# A nanobody against a LysR family regulator

The surface covered by this nanobody lay on a LysR family transcriptional regulator from an unclassified Mesorhizobium. It comprised one face of a helix, the end of another helix, and the loops beside them.

Target sequence: MDYLPLNAIRAFEATARHLSFSAAGEELHVTHPAISHQIRRLEEWLGVALFQRDARKVRLTEAGLILQASASAALTELGATCRRIRRNAAQASLSVGCIPSIASRWLVPRLSDFTARHPEIAIGWLTPRPKIGSMTTTTS

Starting nanobody: QVQLQESGGGLVQPGGSLRLSCAASGTSERLYRMGWYRQAPGKERELVASILYNGRAFYAESVEGRFTISRDNVKNTLYLQMNSLKPEDTAMYYCRDFLKDSWGQGTQVTVSS

Folding the sequences together gives this model.
């Protein structure tokens, strides 16, 4: 597989989404010149321009529009996956840390609301069942 | 496979208005960028406007200020409001999804006195 210039693609995607090099730099915590450098390198690697030259406003070329759609889709999917992984790890750590003391003060009142709303679900675990403060509250 | 169906074209006098719609079906995935192209007889297809999922829009200079692109992400529908229409806007208008490179069959817009 060819080395995909992921840093440059991320710089491009943020710039294309904001239509602003400065706003992309703020989002990514890098300077405007660093963003511009990454995008120039990406254009050289692709062999085509992604932004229109000589435009008063930041404007994408057709290649830029195509790449932005793919880059946004891919980065959003990866971001969602990473957030799910982090959320699961955080919940595991919270459960271990709070079961002795927090379960009685924080979790039990939320369990009462959950069991009142879902009487058909049997919940069995260490103490009176948790109204899940985070995992079972869904409004869709 | 994304399926795109345009509607709303027709005949209008110069200075008039039309609103085009493009219904997208065949996917539950996010359509990150969609756009309108047009092709006049004997000319190449050209970008008119495009819109990102978050609502940020781009316009060709020839239509900026007169046309407004918008989208409804719940209905997966793309719109083009065309105001102050000119005879040079006469063309077949096509809807495009950039991610899957899908195109509709087009809707004719004719502006004549």

All structures and changes in binding came from prediction, with nothing measured. Residues are numbered sequentially along each chain, not by an antibody scheme. Each mutant was made from the running best, initially the starting nanobody.

## CDR1, CDR2 and the target's helix and loops

R33V, in CDR1, raised predicted affinity greatly and was carried forward. The starting nanobody could not be placed reliably, so Arg33 offered no contacts to compare. Val33 rested against the target's Leu65, Gln68 and Ala69, a largely nonpolar patch that probably suited a compact hydrocarbon better than a long, charged side chain.

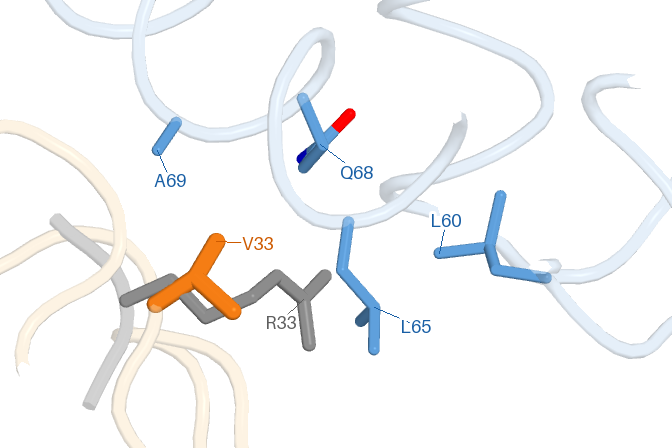
R33V beside target Leu65, Gln68 and Ala69, with the old side chain gray, the new one orange and target residues blue. Dashes in these pictures mark polar contacts in a single prediction; the text goes by what most predictions agree on, which may be fewer bonds.

With F58Q, in CDR2, the mutant was predicted to bind far better and became the running best. Phe58 had lain against target Leu19, Leu60 and Leu65. Gln58 met target Arg59 and Leu60 and hydrogen-bonded to the Leu60 backbone, while binder Leu52 gained contact with target Arg17. That hydrogen bond, unavailable to a phenyl ring, may explain the gain.

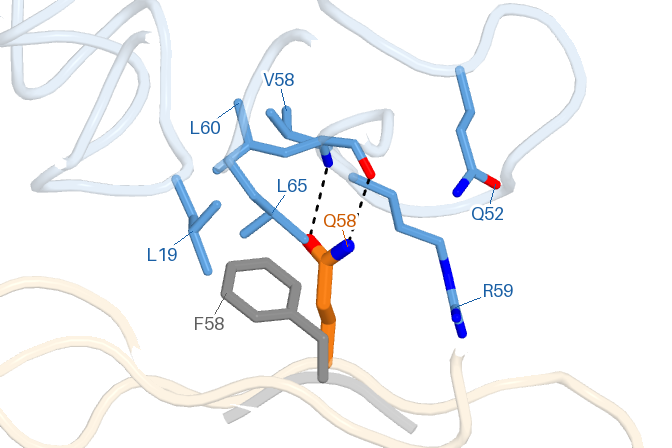
F58Q among target Leu19, Arg59, Leu60 and Leu65.

Y32L, in CDR1, scored below the running best and was dropped. Tyr32 had spanned target Ala69, Ser72 and Ala73, whereas leucine reached only the last two. Uncovering Ala69 may have contributed to the decline.

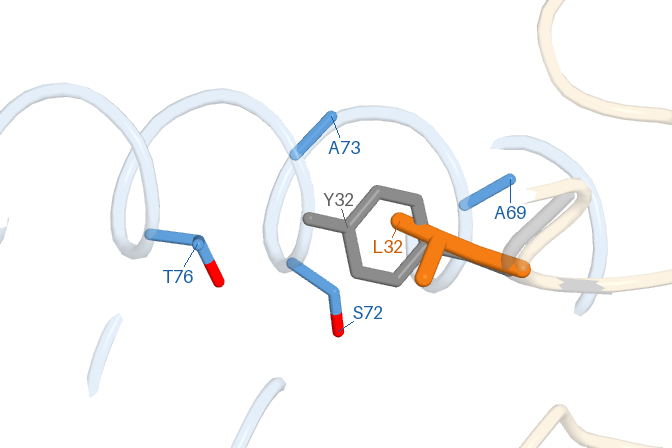
Y32L near target Ala69, Ser72 and Ala73.

## CDR3 and target Glu62

Predicted affinity fell with R96G, in CDR3, and the edit was discarded. Arg96 had formed a salt bridge with target Glu62, which glycine could not replace. Binder Leu99 also left target Ala73, although binder Tyr32 reached target Thr76. The missing charge and a looser backbone were both plausible causes.

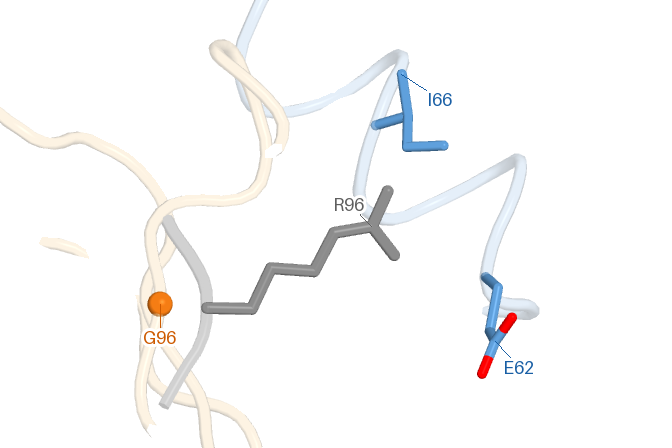
R96G with target Glu62 and Ile66.

The CDR3 pair R96K/F98M was predicted to bind worse and was set aside. Lysine kept the salt bridge to target Glu62, and methionine, like phenylalanine, touched target Leu65 and Ile66. Elsewhere, binder Tyr32 lost target Ala69 and Ser72, and binder Val33 lost target Leu65, while CDR2 gained contacts with target Ala16, Gln68 and Ala69. These conservative edits apparently shifted the fit, though neither could be blamed alone.

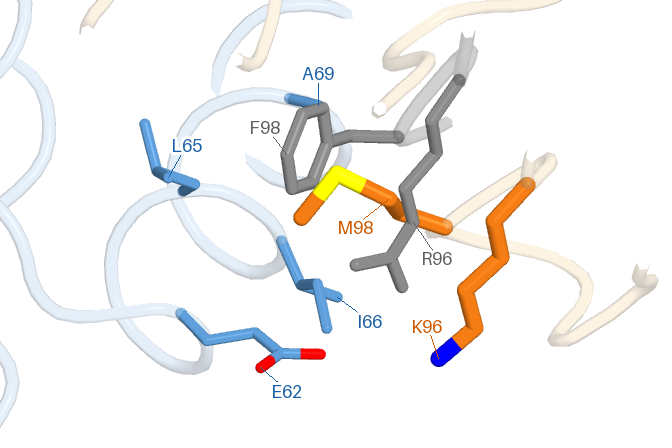
R96K/F98M beside target Glu62, Leu65 and Ile66.

## CDR2 along the target's loops

Y59Q, in CDR2, left predicted affinity about level, so the running best stood. Both residues hydrogen-bonded to target Arg59 through their own backbone, which probably made the side chain dispensable. Binder Tyr32 lost target Ala69 here without evident cost, so that contact alone was an incomplete explanation for Y32L.

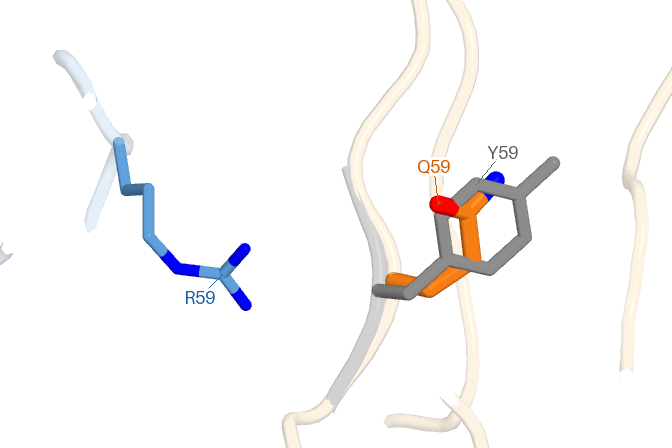
Y59Q next to target Arg59.

R56L, also in CDR2, scored about the same as the running best and was not kept. Leucine lay against target His18 and Leu19 as arginine had, suggesting that a hydrocarbon stem sufficed there without the charge.

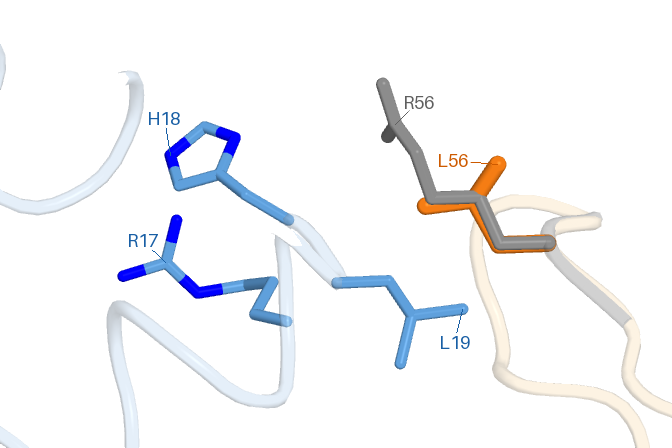
R56L with target Arg17, His18 and Leu19.

## The helix face from target Leu65 to Thr76

Predicted affinity rose with Y32P/M34L, in CDR1, and both edits joined the running best. Pro32 kept tyrosine's contacts with target Ala69 and Ser72 but gave up Ala73. Neither methionine nor leucine at binder position 34 touched the target consistently. Proline may have stiffened the loop, or leucine improved the nanobody's internal packing, but no mutant separated the two.

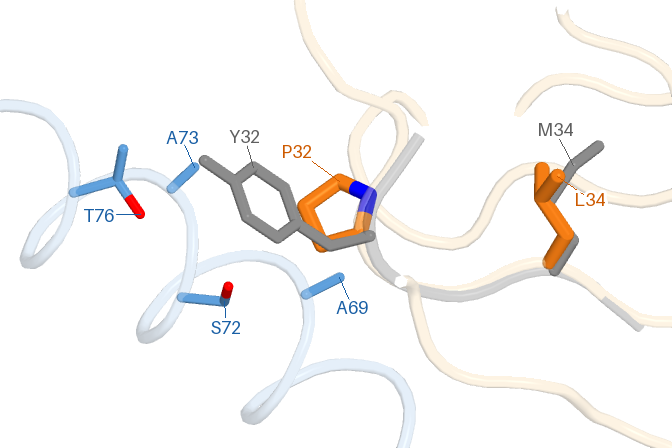
Y32P/M34L with target Ala69, Ser72 and Ala73.

S50L, in CDR2, was predicted to bind worse, so serine stayed. Either residue touched target Leu65, but with leucine the binder's framework Tyr37 lost its hydrogen bond to target Glu62, and binder Gln58 stopped packing against target Leu60. The extra bulk probably crowded its neighbours.

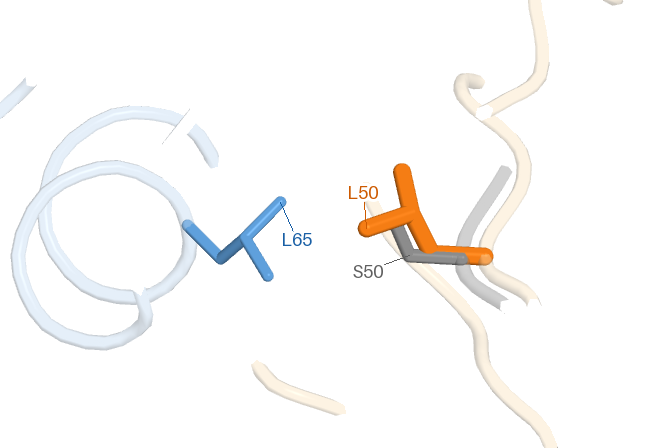
S50L beside target Leu65.

R30F/N54D, spanning CDR1 and CDR2, scored below the running best and was dropped. Arg30 had only grazed target Thr76, while phenylalanine settled against both Ala73 and Thr76. Asn54 had hydrogen-bonded to the backbone of target Arg17, a residue that aspartate merely brushed. Aspartate lacks asparagine's hydrogen-bond donor, a possible cause, although the edits were tested only together.

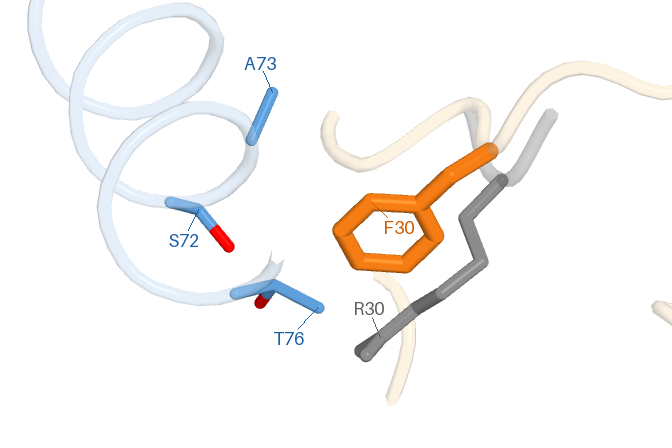
R30F near target Ser72, Ala73 and Thr76.

With F98I/L99I, in CDR3, predicted affinity fell steeply, and the pair was discarded. Phe98 had pressed against target Leu65 and Ile66, which Ile98 scarcely reached. Leu99 had covered target Ala69 and Ala73, whereas Ile99 met Ile66 instead. CDR1 also lost contacts with the helix, while binder Glu64 gained packing against target Lys57. Branching close to the backbone at these adjacent positions may have reseated the nanobody.

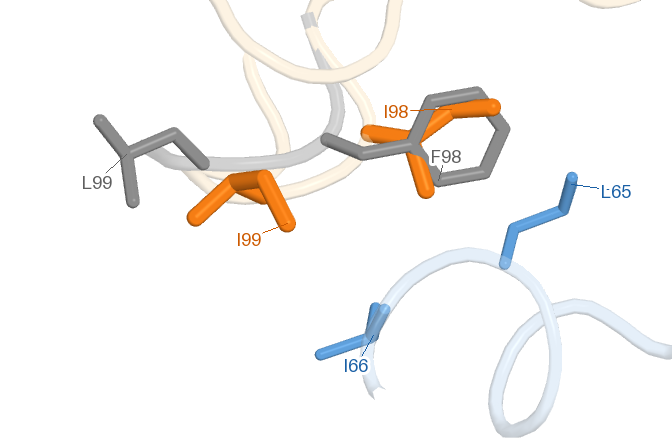
F98I/L99I by target Leu65 and Ile66, with the old binder superimposed on the new pose.

## Around target Leu19 and Glu62

R56Q/R96I, in CDR2 and CDR3, lowered predicted affinity and was not kept. In the running best, Arg56 touched target His18 and Leu19 and hydrogen-bonded to the Arg17 backbone; glutamine retained only Leu19. Ile96 gave up the salt bridge to target Glu62, though binder Leu99 gained target Ser70. Together with R96G, this suggested that the bridge mattered, but Gln56 may have shared the cost.

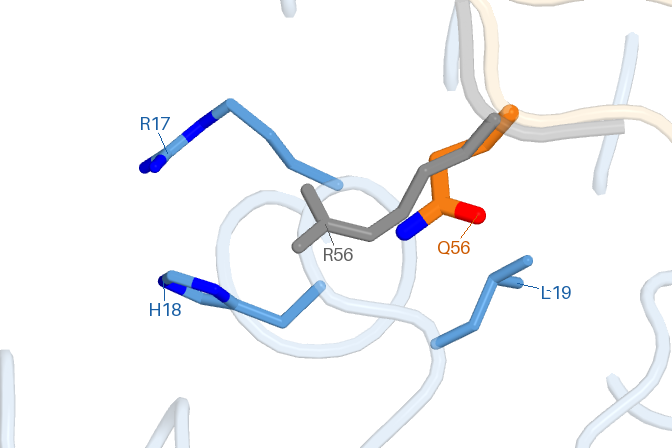
R56Q beside target Arg17, His18 and Leu19.

The mutant R30L/S50F, in CDR1 and CDR2, was predicted to bind worse and was set aside. Leu30 lost arginine's faint touch on target Thr76. Phe50 reached target Leu60 as well as Leu65, and binder Gln58 traded its packing against target Leu60 for Leu19 and a hydrogen bond to the Val58 backbone. As with S50L, binder Tyr37 lost target Glu62, again suggesting crowding at position 50.

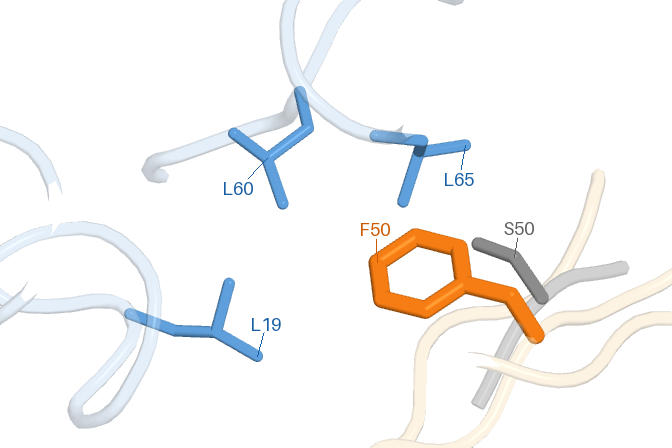
S50F among target Leu19, Leu60 and Leu65.

L52R, in CDR2, scored level with the running best, which stayed unchanged. Leucine had leaned on target Arg17; arginine instead touched Leu19 and hydrogen-bonded to Gln68 and the Ala16 backbone. Binder Glu61 gained a salt bridge to target Arg59, and binder Glu64 packed against target Lys57. However, binder Val33 left target Leu65, and binder Tyr37 and Arg56 lost their hydrogen bonds. Gains and losses apparently cancelled.

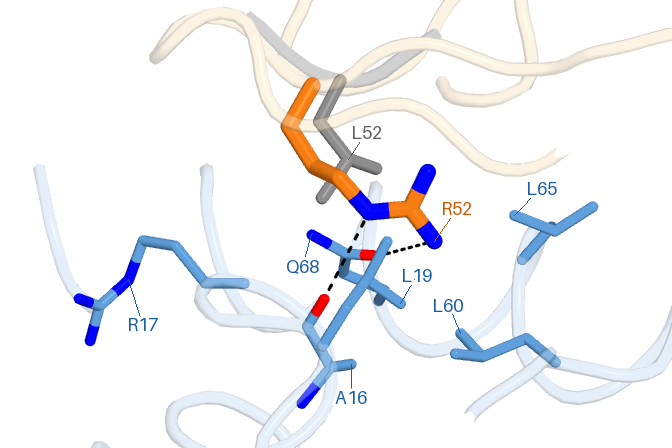
L52R with target Ala16, Arg17, Leu19 and Gln68.

## CDR1 near target Thr76

Predicted affinity held about steady with R30P, in CDR1, and the edit was not adopted. Arginine's glancing contact with target Thr76 disappeared, and binder Pro32 lost target Ser72. Neither contact seemed to contribute much.

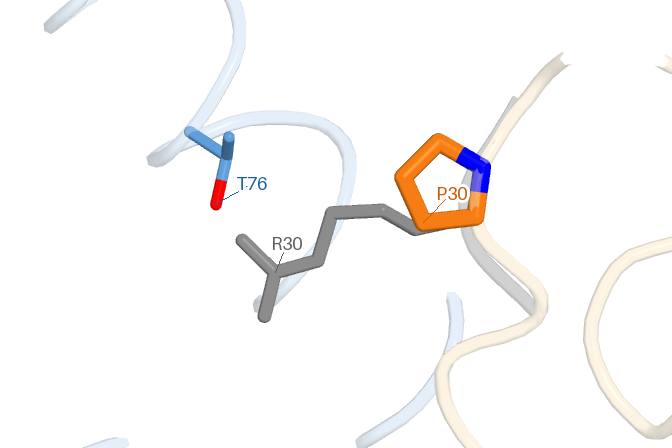
R30P near target Thr76.

## The whole interface

The overall best carried Y32P/R33V/M34L/F58Q. It was predicted to bind far better than the starting nanobody, and its interface was modelled with confidence.

Final nanobody: QVQLQESGGGLVQPGGSLRLSCAASGTSERLPVLGWYRQAPGKERELVASILYNGRAQYAESVEGRFTISRDNVKNTLYLQMNSLKPEDTAMYYCRDFLKDSWGQGTQVTVSS

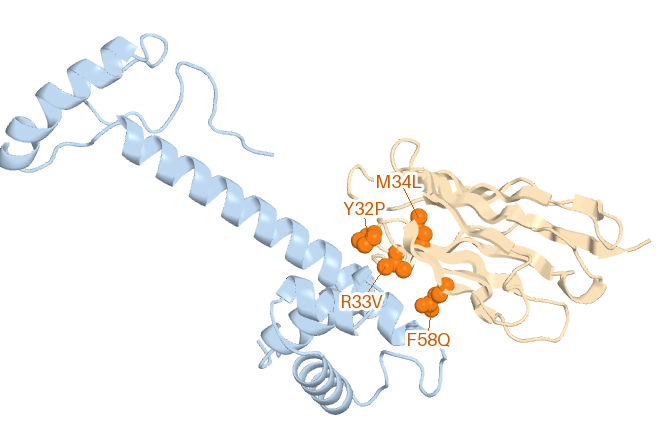
The final complex, with the target pale blue, the binder pale orange and side chains that differ from the start as orange spheres.

The predictions most clearly favored a compact nonpolar residue at binder position 33, against target Leu65, Gln68 and Ala69, and glutamine at binder position 58, bonded to the target's Leu60 backbone. Binder Pro32 and Leu34 were favored as a pair.

They also favored keeping binder Arg96 and Tyr37 on target Glu62, with a small residue at binder position 50. Evidence from paired edits supported binder Phe98 and Leu99 along the helix, and a hydrogen-bond donor at binder position 54. The binder's positions 30, 52, 56 and 59 each tolerated a substitution without gain. The changes to avoid, by these predictions, were adding bulk at 50, removing the charge at 96, and placing isoleucine at both 98 and 99.